Client: The target is a DinB-like domain-containing protein from Ktedonobacter: MFDTTRKEYLLSLIQSEHARLEALLQPLSQQQMLQSGVAGSWSIKDILAHLTWWEQAMISEIVHGIELDPGLQGEPWSTERANALTVEAKRSTPLAAILSEFTNSYSQIVNMLESLEEKDLASAELFEHLANNTGRHYAEHRQMIESWLSL
The starting design is a 65-residue minibinder: MSKEKRERVERKVEFSLQSIENETREFRARLAAGEDPERAAENFLFFLYMLRRRVRAFLRRLARE

A model of the two together, with the target as the first chain:
Amino acid sequence: MFDTTRKEYLLSLIQSEHARLEALLQPLSQQQMLQSGVAGSWSIKDILAHLTWWEQAMISEIVHGIELDPGLQGEPWSTERANALTVEAKRSTPLAAILSEFTNSYSQIVNMLESLEEKDLASAELFEHLANNTGRHYAEHRQMIESWLSL
Amino acid sequence: MSKEKRERVERKVEFSLQSIENETREFRARLAAGEDPERAAENFLFFLYMLRRRVRAFLRRLARE
Repeated sequence: MFDTTRKEYLLSLIQSEHARLEALLQPLSQQQMLQSGVAGSWSIKDILAHLTWWEQAMISEIVHGIELDPGLQGEPWSTERANALTVEAKRSTPLAAILSEFTNSYSQIVNMLESLEEKDLASAELFEHLANNTGRHYAEHRQMIESWLSL
Repeated sequence: MSKEKRERVERKVEFSLQSIENETREFRARLAAGEDPERAAENFLFFLYMLRRRVRAFLRRLARE
């Protein structure tokens, strides 16, 4: 028996959850991808934009030390407000572009995770935040989509 | 520390306190809506982690000026 490293855990989880999500979405029509009400008022398209934004925000903060502005324009932080603003900002973006951005962002987050050293991941705080905002975040929304599809 | 720098620190602190108040309200709302308490707590802890990093980065930049 061997221990899975924290990096191996993070990569395995996001890669498996990305594959599960892609498989779930592959047979869906454009109409299904745009239908509201999958998670609150959000469509699957909105969920993908939401996942993408949080990945980009995490890369910006952890790799570059730069806070990505969700559109708060000097207002104090609110996760609920940030989520609403960032999804709304992508509402007019075509579905094909959202899918492309999601795929590109997934590749970037995998690259970021691969670049982390185990000494950095010794921090349980960082490890849990990475897990909760990458692979576990995918799993959470995959389960919402499955529920909406009656799977 | 100059008066200008002190005022910037004070504004950053007030901004941070307001952000904490927002996230606390949202955390309580998630619990009231029946969200899994562990998941709601992890969301709040993520916010605190990022806030600490941002304040630390702010102070480091200010010290370099």
Where do they meet?

Consultant: The binder's first helix follows the target's loop from Gly74 to Ser78, continuing to Thr79 and Glu80. Its second faces a largely helical surface including the target's Glu61, Glu125, His129, Asn133 and Glu140. All structures and shifts in binding here are computed, not measured. Each trial modifies the reference, the best design so far, and only an improvement replaces it.

Client: How does Gln18Leu/Glu42Gln fare against the starting design?

Consultant: About equally, by prediction. Leu18 rests against the target's Pro76, as glutamine does. Gln42 gives up a hydrogen bond to the target's Asn132 and only grazes it and Glu128, suggesting that bond is dispensable.

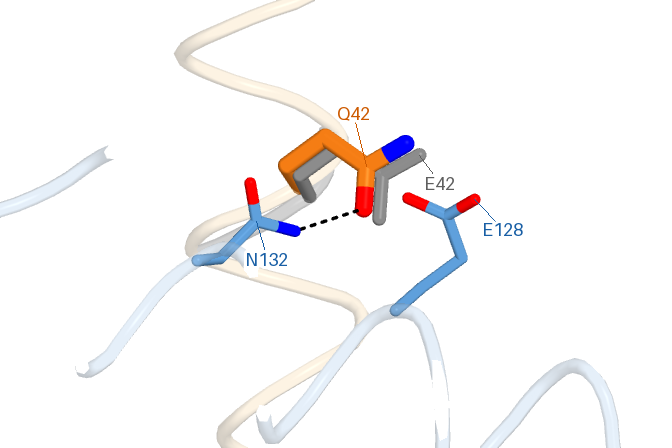
Glu42Gln beside the target's Glu128 and Asn132, with the old side chain gray, the new orange and target residues blue. Only one of the repeated predictions is pictured each time, with dashes for its possible hydrogen bonds; the text goes by what most predictions agree on, which may be fewer bonds.

Client: Does Glu26Ala/Arg52Met leave the target bound more firmly?

Consultant: No, less firmly in the model. Ala26 loses glutamate's hydrogen bonds to the target's Ser78 and the backbone of Thr79 and Glu80. Met52 loses a salt bridge to the target's Glu125, and the binder's Glu42 also releases its hydrogen bond. Either change could be responsible.

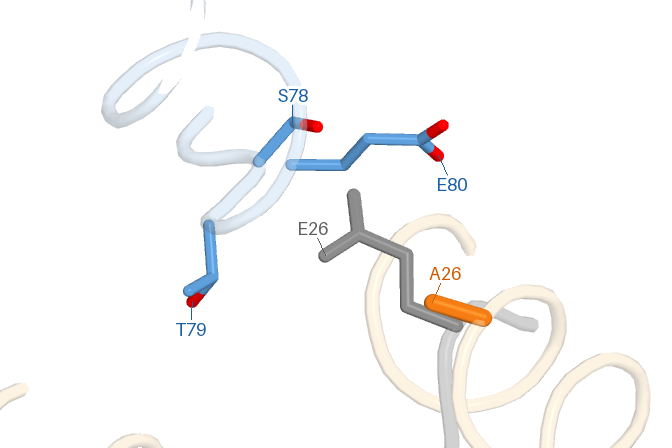
Glu26Ala near the target's Ser78, Thr79 and Glu80.

Client: Good or bad for binding: Glu26Ile?

Consultant: Very bad, the prediction says, with no reliable placement of the binder. Isoleucine's side chain cannot accept hydrogen bonds. Glutamate's bonds apparently outweigh its repulsion from the target's nearby Glu80.

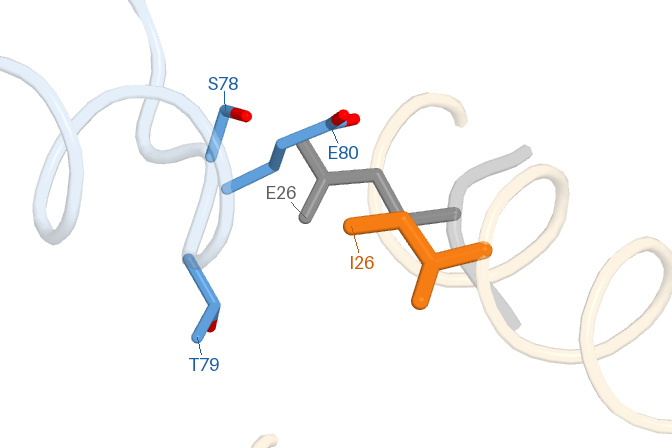
Glu26Ile with the target's Ser78, Thr79 and Glu80.

Client: Does Phe15Tyr help, hurt or make no difference?

Consultant: It is predicted to be neutral. Either ring lies against the target's Glu75 and Pro76, and the added hydroxyl finds no partner in this model.

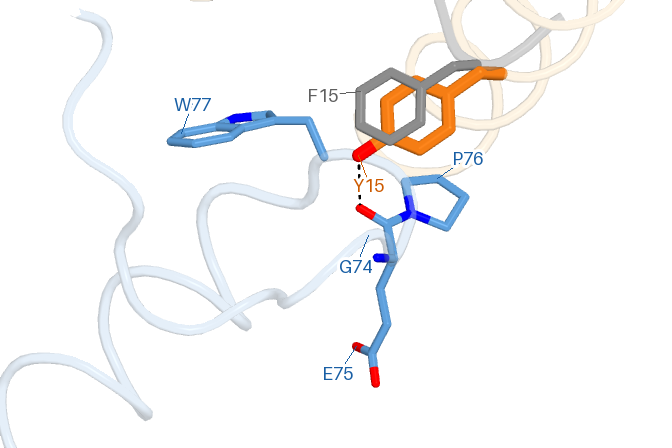
Phe15Tyr beside the target's Glu75 and Pro76.

Client: Is binding lower or higher after Arg39Glu/Arg54Lys?

Consultant: Lower, as computed. Lys54 preserves the salt bridge to the target's Glu67, but Glu39 replaces a bridge to the target's Glu140 with like charges side by side. That reversal is the likelier cause, though it is not isolated, and the binder's Glu42 again loses its hydrogen bond.

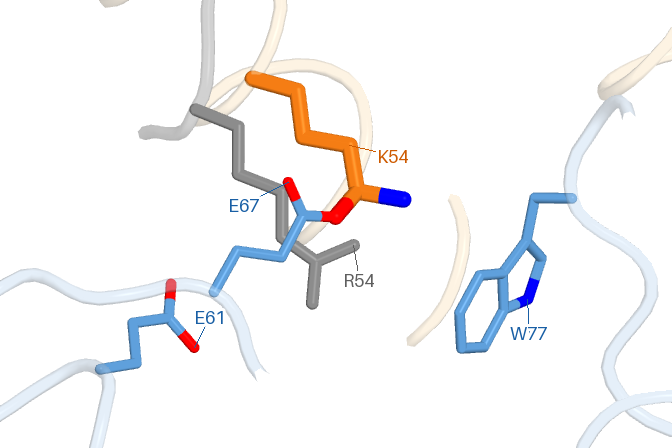
Arg54Lys near the target's Glu61, Glu67 and Trp77.

Client: How does Ser19Ile/Glu23Met compare with the reference?

Consultant: It is predicted to fare far worse, with no dependable binding arrangement. In the reference, Ser19 hydrogen-bonds to the target's Trp77 backbone, and Glu23 to both backbone and side chain of Thr79. Hydrophobic replacements probably leave those groups unsatisfied.

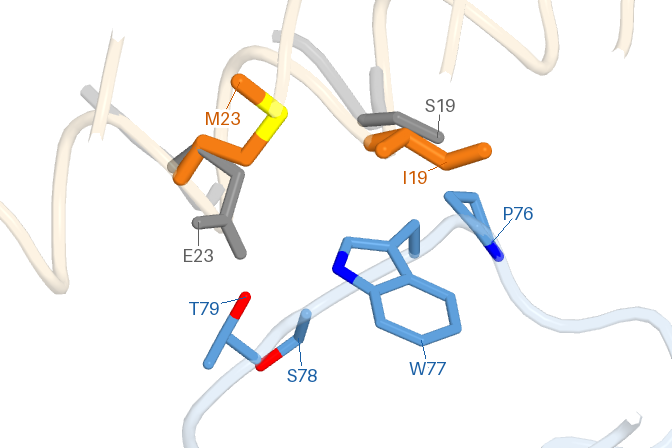
Ser19Ile/Glu23Met laid onto the reference pose, by the target's Trp77 and Thr79.

Client: Is the grip any firmer with Glu26Val?

Consultant: No, the expected grip is much weaker, and the binder's position becomes uncertain. Like isoleucine, valine offers no side-chain hydrogen bonds to the target's Ser78 to Glu80, and its branching suits a helix poorly.

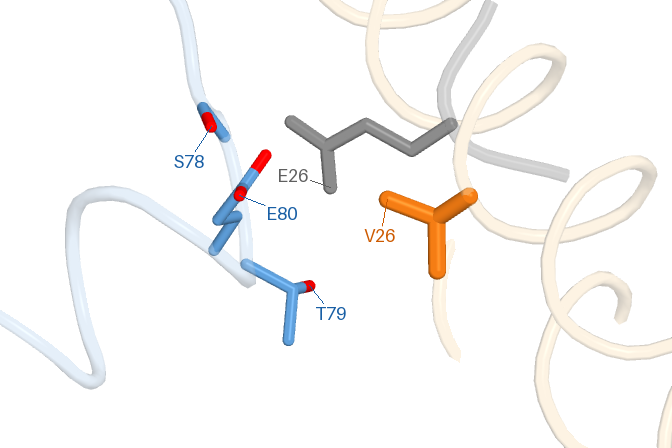
Glu26Val facing the target's Ser78, Thr79 and Glu80.

Client: Is Phe15Glu/Ile20Val good or bad?

Consultant: Very bad by prediction; no convincing complex emerges. Glu15 removes the ring covering the target's Pro76 and brings negative charge toward Glu75. The binder's Ile20 has no consistent target contact, so position 15 is the stronger suspect.

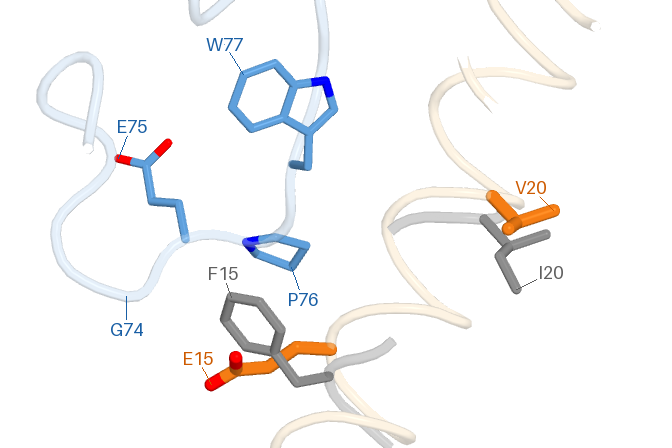
Phe15Glu/Ile20Val with the target's loop from Gly74 to Trp77.

Client: How would you rate Glu23Phe/Phe46Tyr?

Consultant: It hurts predicted binding greatly, leaving no trustworthy pose. Phe23 cannot keep glutamate's hydrogen bonds to the target's Thr79. Tyr46 adds bulk where phenylalanine meets the target's Trp54, Met58, His129 and Asn133. The two effects cannot be separated.

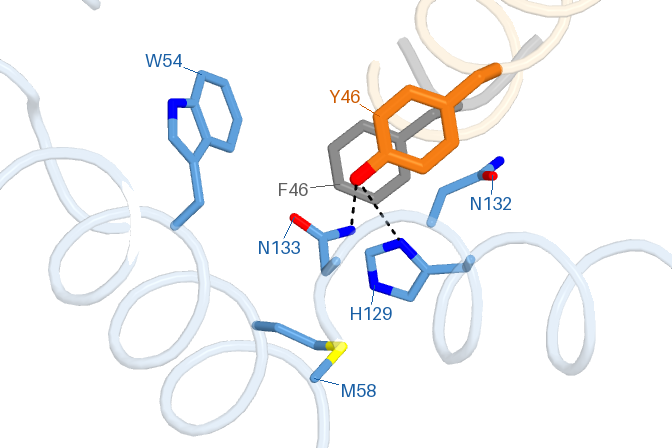
Phe46Tyr among the target's Trp54, Met58, His129 and Asn133.

Client: Does binding rise or fall with Phe15Glu/Arg54Ser?

Consultant: It falls steeply in the prediction, and the binder has no settled position. The ring at 15 is gone again, and Ser54 cannot replace arginine's salt bridge to the target's Glu67.

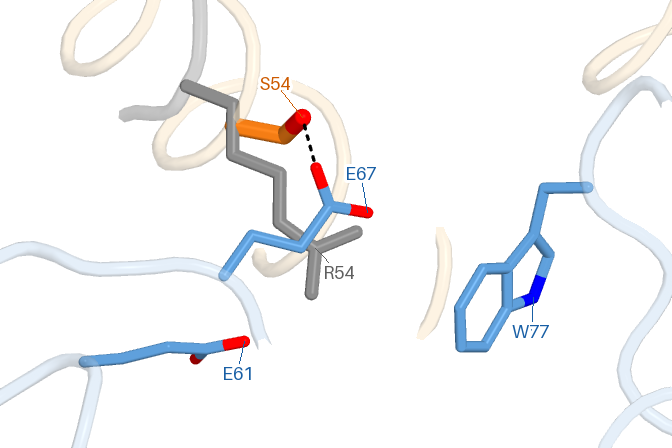
Arg54Ser near the target's Glu61, Glu67 and Trp77.

Client: How does Glu26Asp fare?

Consultant: Worse, as modelled. Asp26 stays near the like charge of the target's Glu80 but loses glutamate's hydrogen bonds, probably because it is one carbon shorter. The binder's Met50 also shifts from the target's Glu61 to Trp77.

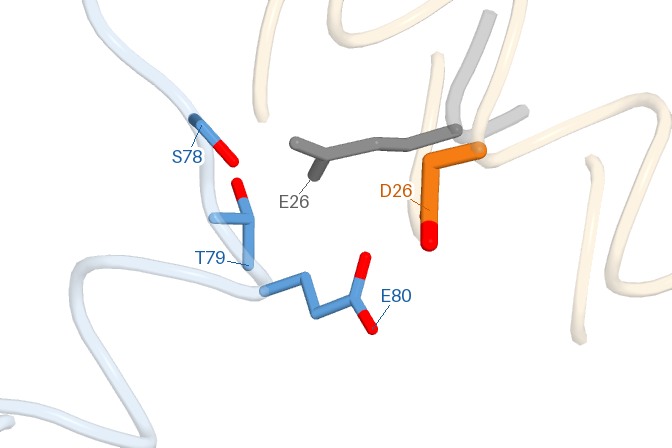
Glu26Asp beside the target's Ser78, Thr79 and Glu80.

Client: Is the target held more firmly with Phe15Tyr/Tyr49Phe?

Consultant: Yes, more firmly by prediction, and this becomes the reference. Tyr15 keeps the ring contacts and now hydrogen-bonds to the target's Glu75 backbone. Phe49 touches the target's Glu125, Leu126 and His129, as tyrosine does. Since Phe15Tyr alone is neutral, the gain presumably comes from Phe49 or the combination.

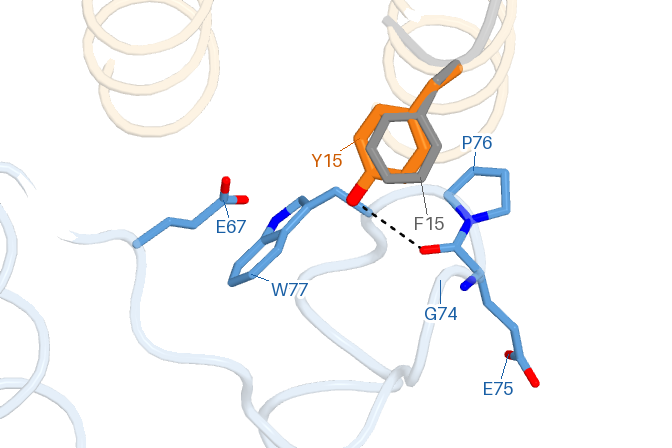
Phe15Tyr alongside the target's Glu75, Pro76 and Trp77.

Client: Good or bad: Glu42Asn?

Consultant: Good for predicted binding, so Asn42 is carried forward. In this background, both old and new side chains merely brush the target's Asn132, so contacts do not explain the gain. Shedding negative charge near an acidic surface might help, although the earlier pair containing Gln42 shows no benefit.

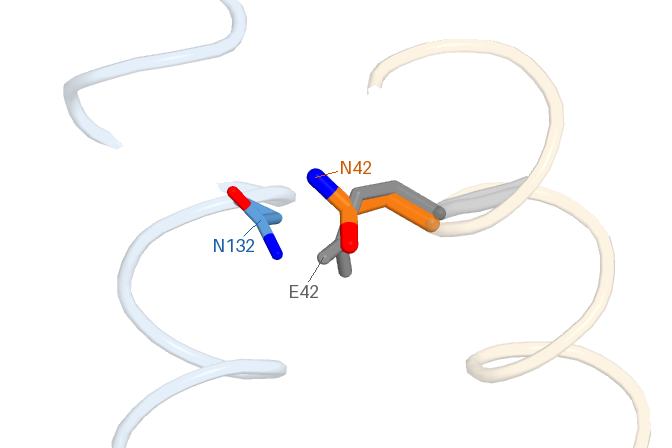
Glu42Asn next to the target's Asn132.

Client: Does Asn22Lys/Arg52Met help or hurt?

Consultant: It hurts severely in the model, which cannot place the binder with confidence. The changes remove Asn22, which hydrogen-bonds to the target's Trp77 backbone and touches Ser78, and Arg52, which bridges to Glu125. Either loss may matter.

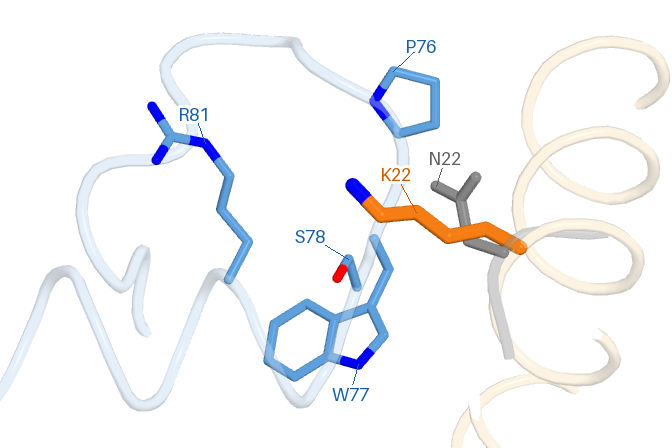
Asn22Lys laid onto the reference pose, near the target's Pro76, Trp77 and Ser78.

Client: Is binding lower or higher after Asn22Gln/Glu26Asp?

Consultant: Neither; predicted binding is essentially the same, so the reference stays. Gln22 loses the bond to the target's Trp77 and only skims the loop. Asp26 bonds to the target's Ser78 but misses the backbone. The binder's Arg39 loses its salt bridge too. New contacts may compensate: the binder's Tyr15 bonds to the Trp77 backbone, while its Phe49 and Met50 reach the target's Glu128 and Trp54.

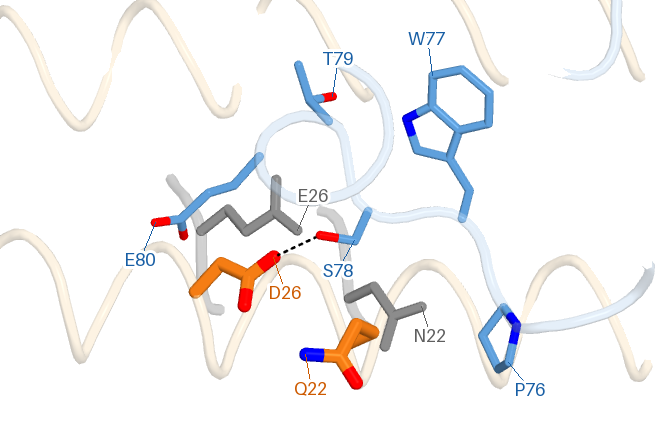
Asn22Gln/Glu26Asp along the target's Pro76 to Glu80.

Client: How does Glu23His/Leu45Phe compare?

Consultant: Far worse by prediction, with no credible docking. Histidine probably cannot reproduce glutamate's hydrogen bonds to the target's Thr79, while Phe45 enlarges a residue that hardly reaches the target's His129. Every Glu23 replacement so far does badly, though always alongside another change.

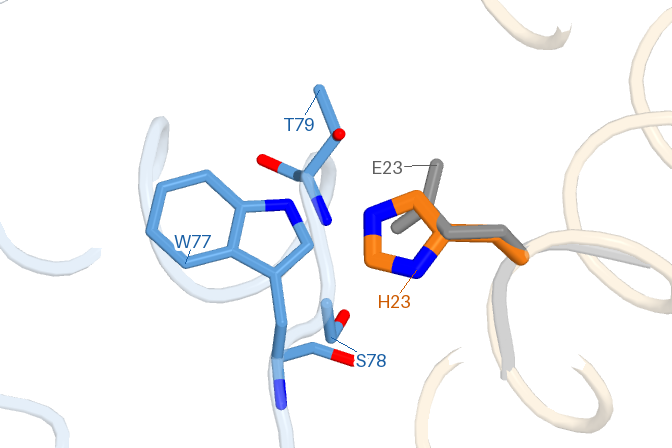
Glu23His laid onto the reference pose, by the target's Trp77, Ser78 and Thr79.

Client: Does Tyr15Glu/Asn42Glu make the hold firmer?

Consultant: No, the computed hold is far weaker and the pose unresolved. Glu15 sacrifices tyrosine's ring contacts and its bond to the target's Glu75 backbone. Glu42 undoes a gain, but earlier references tolerate it, which points mainly to position 15.

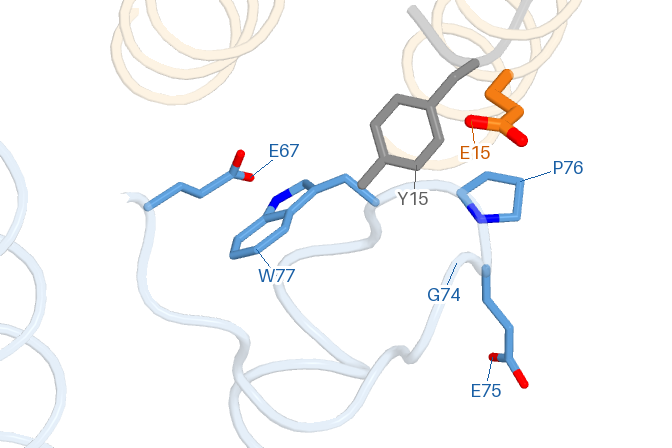
Tyr15Glu near the target's Glu75, Pro76 and Trp77.

Client: Is Asn43Ile/Phe46Asp good or bad?

Consultant: Good, the prediction says, and both changes are kept. Ile43, like asparagine, only grazes the target's Thr79. Asp46 gives up the ring's contacts with the target's Trp54 and Met58 but hydrogen-bonds to His129 and Asn133, so this pocket appears to welcome a polar partner. The binder's Arg30 also gains a salt bridge to the target's Glu80, and its Met50 reaches His129. Neither change can take sole credit.

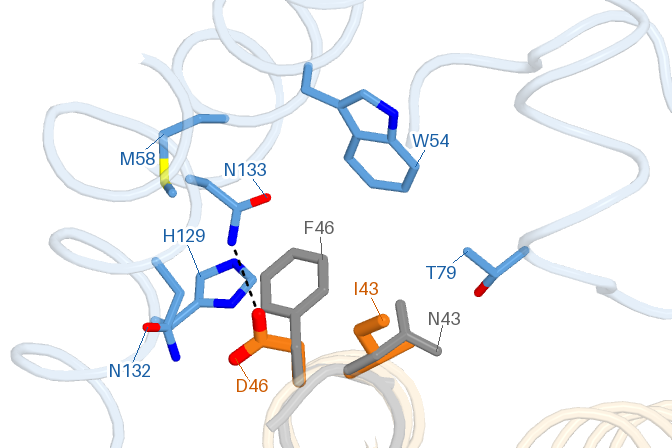
Asn43Ile/Phe46Asp with the target's Trp54, Met58, Thr79, His129 and Asn133.

Client: Which design is best overall?

Consultant: The one carrying Phe15Tyr/Glu42Asn/Asn43Ile/Phe46Asp/Tyr49Phe. It is predicted to bind far better than the start, with a confidently modelled interface: MSKEKRERVERKVEYSLQSIENETREFRARLAAGEDPERAANIFLDFLFMLRRRVRAFLRRLARE

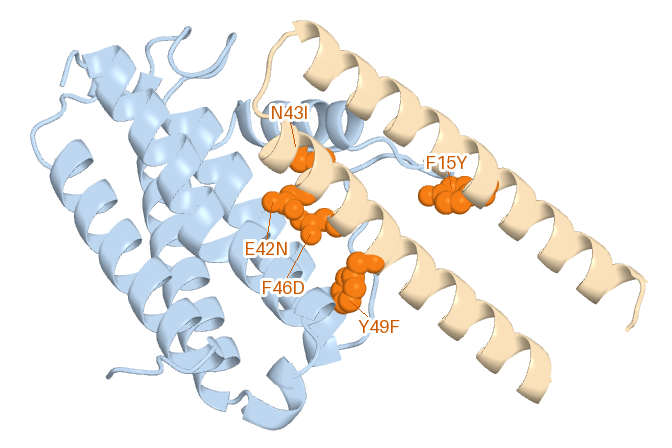
The final complex, with the target pale blue, the binder pale orange and side chains that differ from the start as orange spheres.

Client: What does this target want from a binder?

Consultant: On the first helix, the predictions favor an aromatic ring at 15 against the target's Glu75 and Pro76, followed by hydrogen-bonding side chains, Ser19, Asn22, Glu23 and Glu26, along the target's Trp77 to Glu80. The evidence is most direct for Glu26.

On the second, they favor Asn42, Phe49 against the target's Leu126 and His129, and Asp46, together with Ile43, bonding to the target's His129 and Asn133. The binder's Phe47 covers the target's Trp77, while arginines at 30, 39, 53 and 54 pair with target glutamates.

They disfavor hydrophobic residues at 26 and, judging from paired changes, glutamate at 15 or 39, replacing Glu23, and methionine in place of Arg52.